Student: Which surface of the target, a filamentous hemagglutinin from Gilliamella, does this 75-residue minibinder cover?
Target: MGLSDECPGIKGNIARQEAVFPNNSWGALDDASKTAFDSSKNSVDIWIPKDKHMVGTTATRSAQFNTNNVSEIRNIVKEALKSPNAIFLPNNIEGSFRVVVDMGRAIGTKGQTSIRLIIGNDGKIWNAFPVNSR
Starting binder: QSFADSLSPEEALRRLERSAAEFEREVGDSADAARIVRRIRATVDEYRRRGATPAIVAEMRRLVSLLNDILGIPD

Here is the predicted structure of the unmutated complex.
Amino acid sequence: MGLSDECPGIKGNIARQEAVFPNNSWGALDDASKTAFDSSKNSVDIWIPKDKHMVGTTATRSAQFNTNNVSEIRNIVKEALKSPNAIFLPNNIEGSFRVVVDMGRAIGTKGQTSIRLIIGNDGKIWNAFPVNSR
Amino acid sequence: QSFADSLSPEEALRRLERSAAEFEREVGDSADAARIVRRIRATVDEYRRRGATPAIVAEMRRLVSLLNDILGIPD
Repeated sequence: MGLSDECPGIKGNIARQEAVFPNNSWGALDDASKTAFDSSKNSVDIWIPKDKHMVGTTATRSAQFNTNNVSEIRNIVKEALKSPNAIFLPNNIEGSFRVVVDMGRAIGTKGQTSIRLIIGNDGKIWNAFPVNSR
Repeated sequence: QSFADSLSPEEALRRLERSAAEFEREVGDSADAARIVRRIRATVDEYRRRGATPAIVAEMRRLVSLLNDILGIPD
């Protein structure tokens, strides 16, 4: 019986979820995914964005941020993880789930205005890149 | 129409092998990611042993789409 008195994360997330996430996609995540999401916020400053997602690299088939500055990319991810507009897609990818956030501005080299985060159930940020779609 | 659904079996195999190598390099310290890599390798091995059965081709196409979504490779 998983006890529902994991109160600090649940309380904060529930209040934030209901007040700020109008499509109720947070409620579709299982508890492990919710915990992994909260944990990922603590790892951004040690997370290394992949070169292929940075402008100016040879990986032109990959979606790329408008910047090659690691600190700027980390700041975009931090902003996304705090955003009230996040959309959470339930884990239908083995061991991970997606968070998609409309950043309200162009962040990608092809005019993308949203970011997709791939968050593993272990709380690690597996990847981050600009998208036009969920 | 999903991009992966239009791939020939041979193109699906080539994309799957390339993307699996990239995925393993980039996410390989995760137990969940390692499990995905093992499933991909098993599927490739089955294709090589048994050829392009409908079930094998469908699984390869699904895995290509999954990896593209994780690796940030647009169709």

Tutor: It covers a patch of strands and loops, where the target's W126 and I93 offer nonpolar surface among the positively charged K50, K52, R98, R116 and K124. All structures here, and all effects of sequence changes, are inferred from computation rather than measured. Each candidate is compared with the reference, the best design so far.

Student: What do F23Y in helix 2 and A33L in helix 3 do?

Tutor: They are predicted to diminish binding. Both original residues rest on the target's W126, and the candidate has no reliable placement. Larger side chains may crowd that ring.

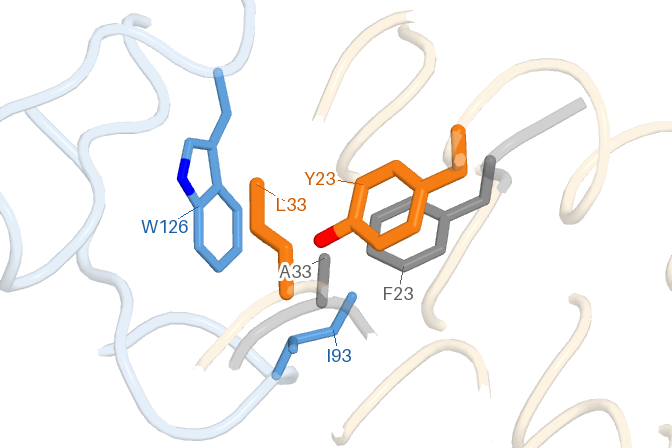
A33L and F23Y near the target's I93 and W126, with old side chains gray, new ones orange and target residues blue. Throughout, dashed lines are the polar contacts of just the one model drawn; a bond that most other predictions lack is treated as absent in the text.

Student: And A33E with D69N, in helix 4?

Tutor: Predicted binding diminishes, and the pose becomes uncertain. A33E brings charge to a nonpolar contact with the target's W126, while D69N removes the charge that pairs with its R98 and R116. Either could be costly.

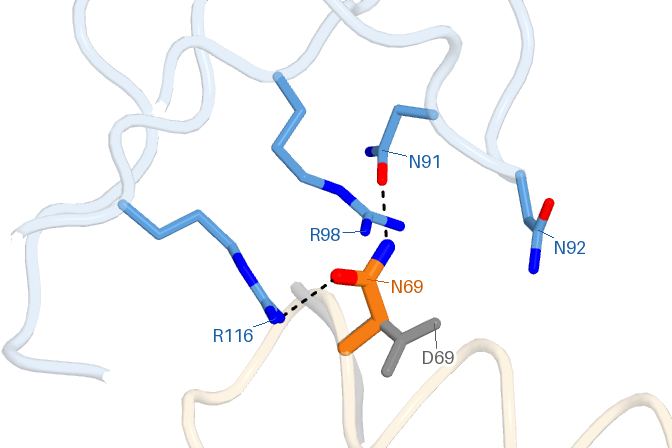
D69N beside the target's N91, N92, R98 and R116.

Student: What about D32N in helix 3 and L71R in helix 4?

Tutor: This pair is predicted to diminish binding. In the reference, D32 lies against the target's G95, and L71 makes backbone hydrogen bonds to its K52 and H53. No trustworthy pose emerges, but arginine may be unwelcome beside that lysine.

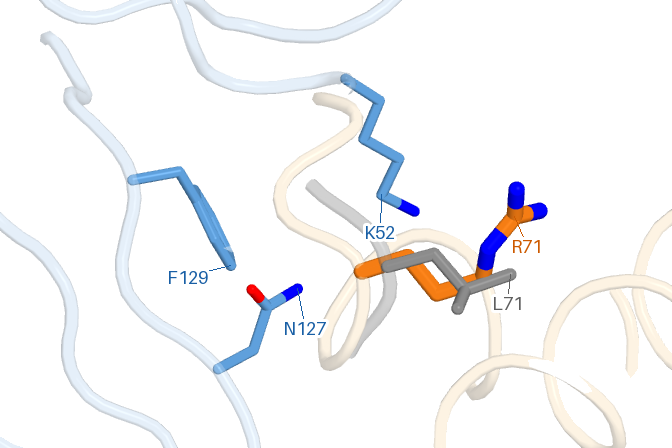
L71R, laid onto the earlier pose, near the target's K52, N127 and F129.

Student: How does D32G fare with I70L, in helix 4?

Tutor: The two are predicted to boost binding, and become part of the reference. The pose shifts, with G32 only grazing the target. Leucine at 70 packs on the target's I118 instead of I93, keeping the backbone bond to N127. The binder's R35 gains a salt bridge to the target's E94, while D69 loses its bridge to R98.

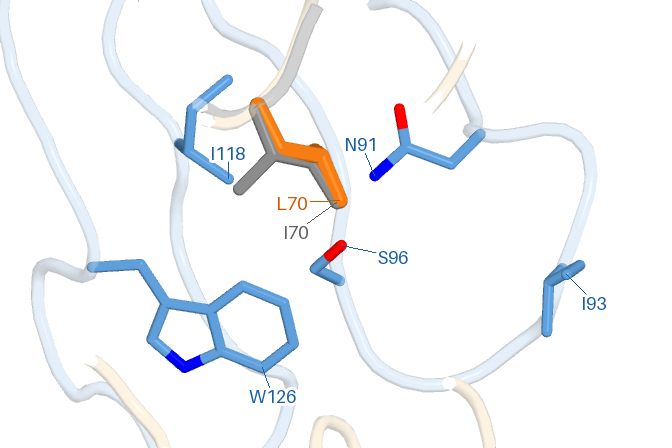
I70L among the target's N91, I93, S96, I118 and W126.

Student: What does L66I do alone, in helix 4?

Tutor: It is expected to diminish binding. Leucine sits against the target's I93, and with isoleucine no dependable pose is found. Branching nearer the backbone may fit poorly in this particular design.

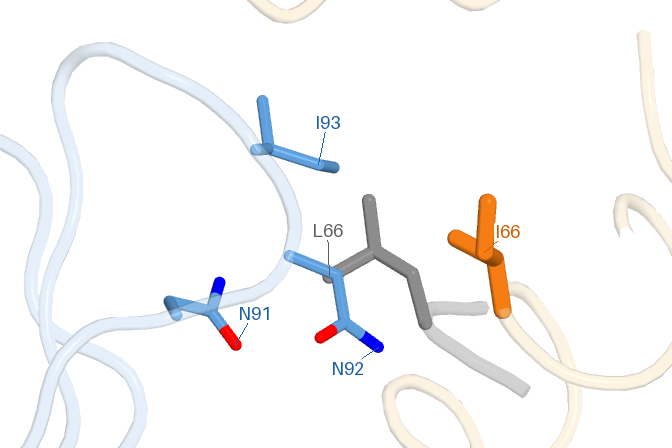
L66I beside the target's N91, N92 and I93.

Student: And R62T with L63S, in the same helix?

Tutor: Predicted binding diminishes sharply, with no convincing pose. The old residues only brush the target around I93, so contacts hardly explain it. Threonine and serine might destabilize the helix.

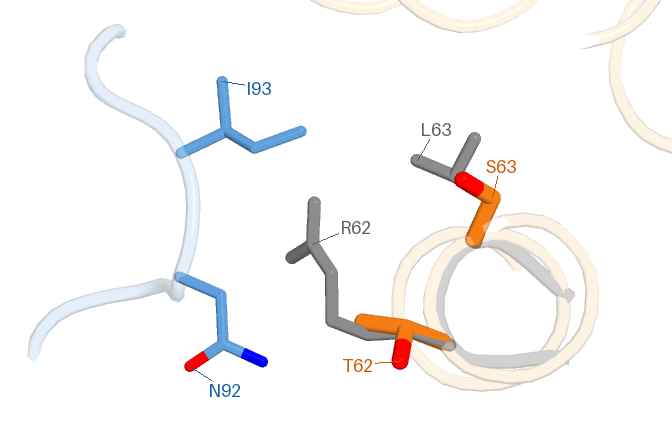
R62T and L63S, laid onto the earlier pose, near the target's N92 and I93.

Student: What about S30Q, in the loop after helix 2, with L66Y?

Tutor: Predicted binding is about unchanged, so the reference stays. The pose differs, however. S30 hydrogen-bonds to the target's D122 and W126, whereas Q30 has no lasting partner, and position 66 trades the target's I93 for R61. The tie therefore says little about the original fit.

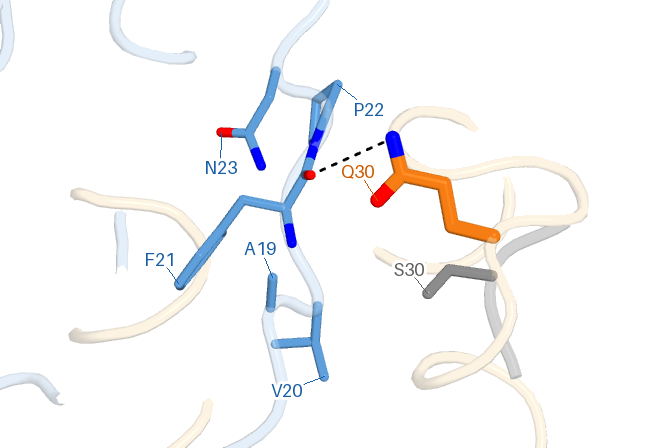
S30Q, with the old binder laid onto the new pose, near the target's A19, V20, F21, P22 and N23.

Student: What happens with I73H and P74D in the tail?

Tutor: They are predicted to boost binding and are carried forward. Histidine keeps isoleucine's packing on the target's R61 and adds a hydrogen bond to K52. Where proline rested on the target's S62, aspartate makes backbone hydrogen bonds with R61 and a salt bridge to K110. Polar groups seem to suit this positive edge.

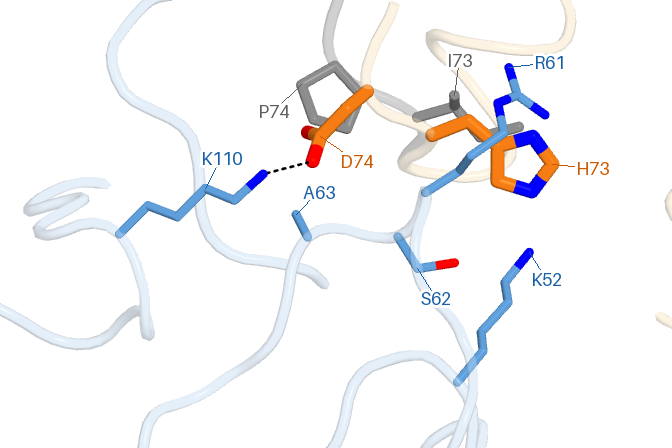
P74D and I73H with the target's K52, R61, S62, A63 and K110.

Student: And reverting position 70 with L70I?

Tutor: Computed binding stays level, and the reference keeps leucine. Both residues pack on the target's I118 and bond to N127 through the backbone, with isoleucine also reaching W126. This hints that D32G drove the earlier gain, though the tail has changed since.

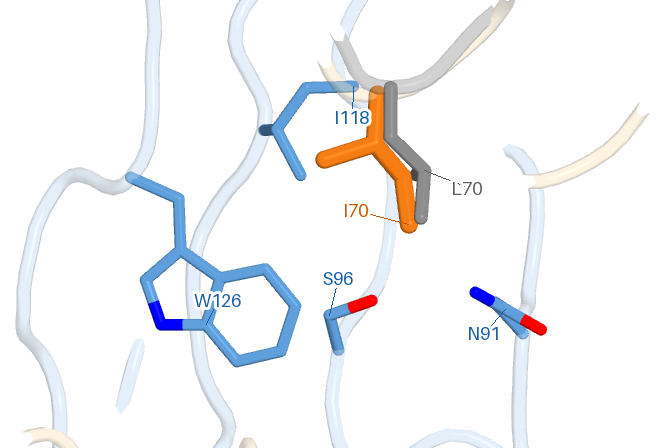
L70I near the target's N91, S96, I118 and W126.

Student: What does S19D do in helix 2?

Tutor: It is predicted to boost binding, and joins the reference. Serine had no stable partner, but aspartate forms a salt bridge with the target's R61. The binder's R15, H73 and D75 also gain contacts to that arginine, although H73 lets go of the target's K52 and D74 loses a backbone bond. Complementing R61's charge probably explains the gain.

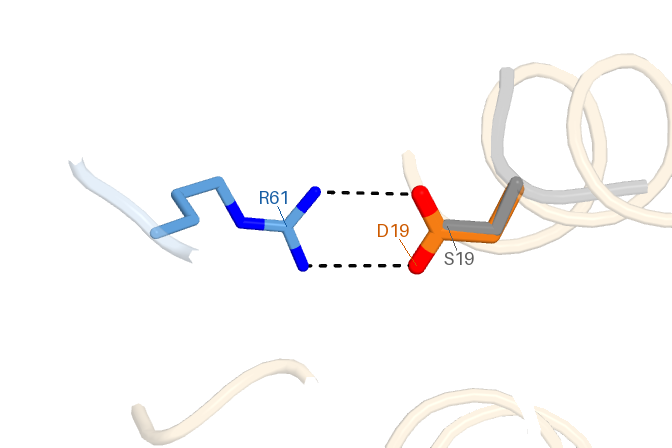
S19D beside the target's R61.

Student: How about A33W with G72L, in the tail?

Tutor: They are predicted to diminish binding greatly, leaving no credible pose. A33 lies against the target's W126, and G72 bonds backbone to backbone with its A63. Either spot may lack room for a large side chain.

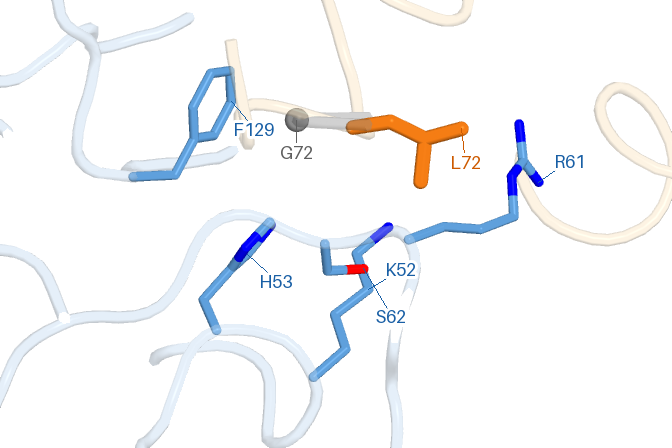
G72L, laid onto the earlier pose, near the target's K52, H53, R61, S62 and F129.

Student: And L71F alone?

Tutor: This single change is predicted to diminish binding severely, and the placement becomes unreliable. L71's backbone bonds to the target's K52, H53 and N127. A rigid ring may keep it from settling close enough.

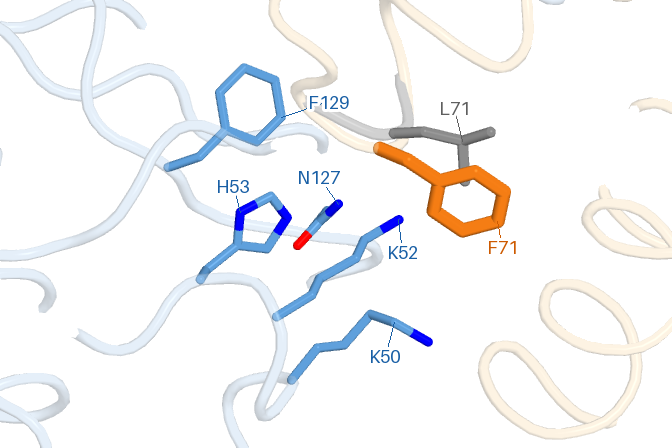
L71F among the target's K50, K52, H53, N127 and F129.

Student: What about D19P?

Tutor: Modelled binding diminishes steeply. Proline has no steady target contact, so aspartate's bridge to the target's R61 goes, as do R15's and D75's contacts there. Gains elsewhere, including E26's bridge to the target's K50, do not compensate. Proline may also distort helix 2.

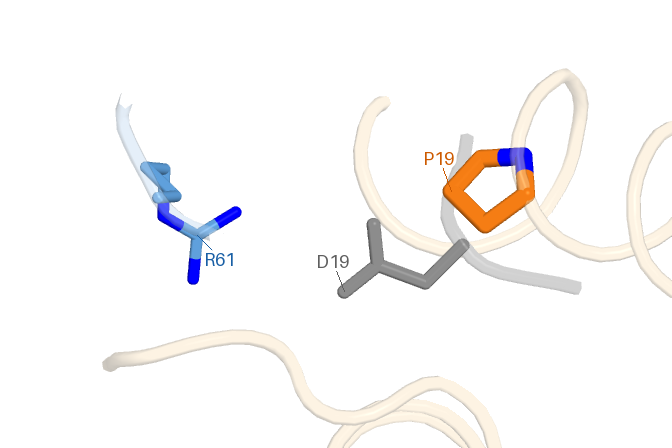
D19P beside the target's R61.

Student: And D19S with E26L, also in helix 2?

Tutor: Together they are predicted to diminish binding greatly. Serine gives up the bridge to the target's R61. Leucine still packs on its K50 and reaches W126 and N127, but loses glutamate's bridge to K52. The added packing apparently cannot replace the charge pairs.

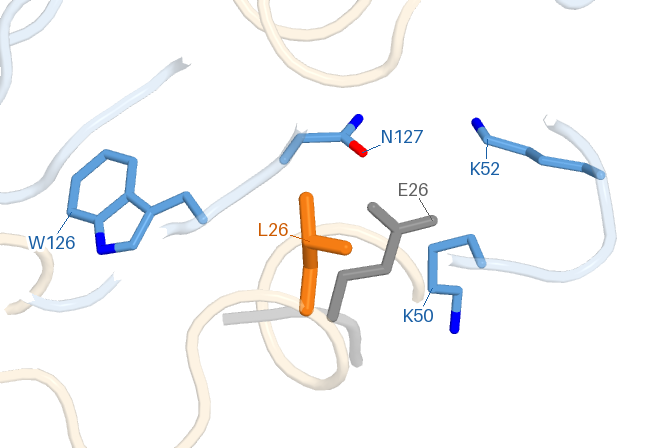
E26L near the target's K50, K52, W126 and N127.

Student: How do F23W and R62A fare?

Tutor: The prediction is diminished binding. Position 23 still packs on the target's W126, but the binder's A33 and I36 leave it, and S30 loses its bond to the target's D122. The larger ring may displace its neighbors. Alanine also gives up arginine's faint contact with the target's N92.

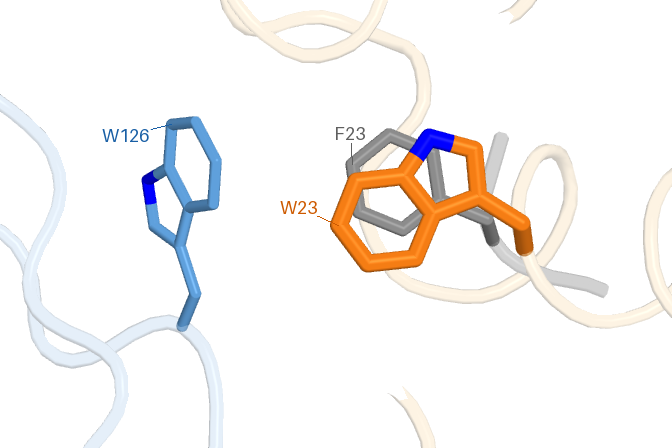
F23W against the target's W126.

Student: What about E26T and V27I, in helix 2?

Tutor: Expected binding diminishes substantially. Threonine loses the bridge to the target's K52 and only skims K50, while isoleucine lacks valine's contact with W126. The pose shifts, taking the binder's F23 and S30 off that tryptophan too, which probably adds to the cost.

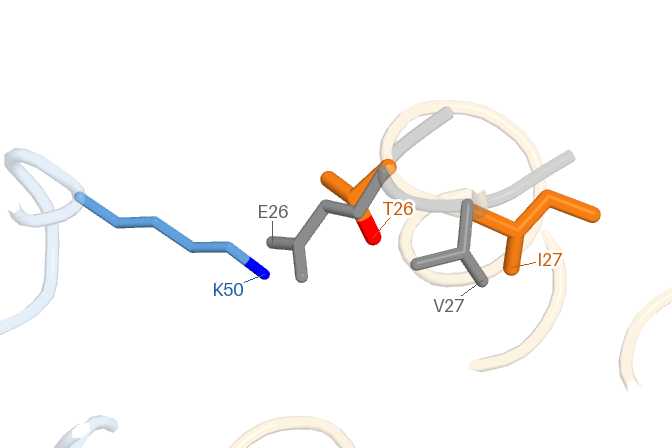
E26T and V27I, with the old binder laid onto the new pose, near the target's K50.

Student: And R15Y in helix 2 with L66I?

Tutor: They are predicted to boost binding greatly, giving a new reference. Tyrosine packs on the target's R61 as arginine did, but without the like charge. Position 66 keeps the target's I93 and trades N91 for N92, and the binder's R62 gains a bond to N92's backbone. L66I alone was unfavorable earlier, so relieved repulsion is a plausible cause, but the surrounding design has also changed.

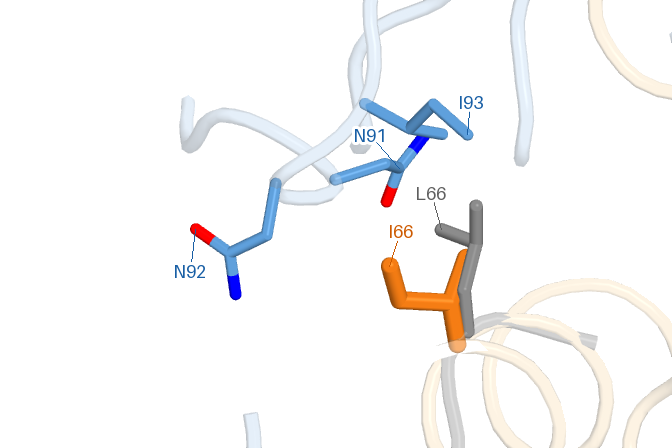
L66I with the target's N91, N92 and I93.

Student: What do L70F and D74F do?

Tutor: They are predicted to diminish binding heavily. F70 keeps the target's I118 and reaches I93 and W126, while F74 swaps the bridge to K110 for packing on the target's S62 and A63. The pose shifts, and the binder's F23 leaves W126 as D29 loses its bridge to the target's K124. The rings may gain local packing at the expense of the wider fit.

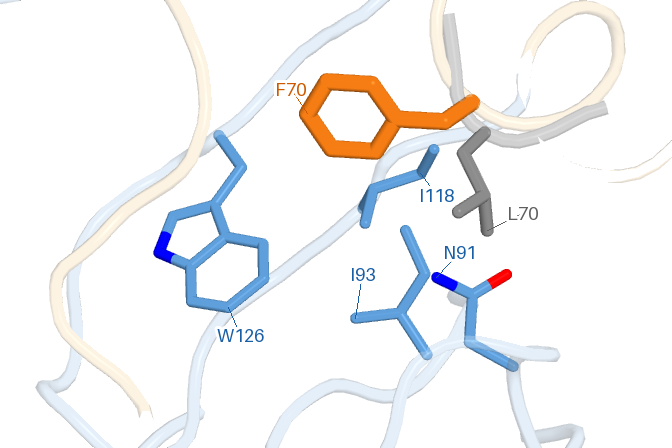
L70F, with the old binder laid onto the new pose, near the target's N91, I93, I118 and W126.

Student: Which design is best overall?

Tutor: The one carrying R15Y, S19D, D32G, L66I, I70L, I73H and P74D. It has a confidently modelled interface and is predicted to bind far better than the start.
Final binder: QSFADSLSPEEALRYLERDAAEFEREVGDSAGAARIVRRIRATVDEYRRRGATPAIVAEMRRLVSILNDLLGHDD

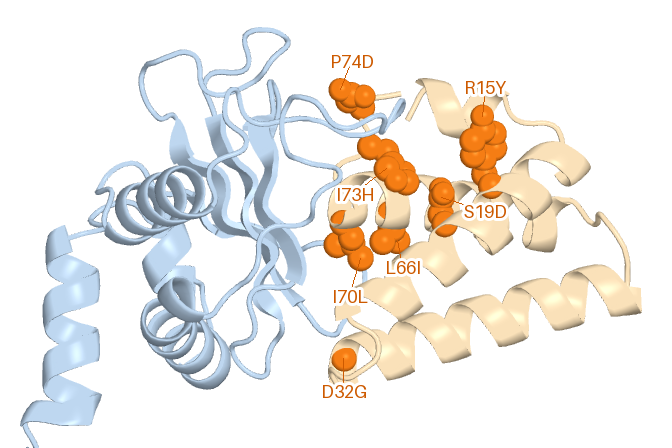
The final complex, with the target pale blue, the binder pale orange and side chains that differ from the start as orange spheres.

Student: What does this target want from a binder?

Tutor: The predictions favor a snug cluster around the target's W126, formed by the binder's F23, V27, S30, A33 and I36. Aliphatic residues at binder positions 66 and 70 cover the target's I93 and I118. Binder L71 and G72 sit where backbone hydrogen bonds form, and are best left as they are.

Around this core, the predictions favor acids facing the target's positive charges: D19 and D75 for R61, E22 and E26 for K52, D29 for K124, D69 for R98 and R116, and D74 for K110. Uncharged rings at binder positions 15 and 73 appear to suit R61 as well. They argue against proline at 19, phenylalanine at 71 and, less certainly because those changes came in pairs, extra bulk around W126 or stripping the acids at 26, 69 and 74.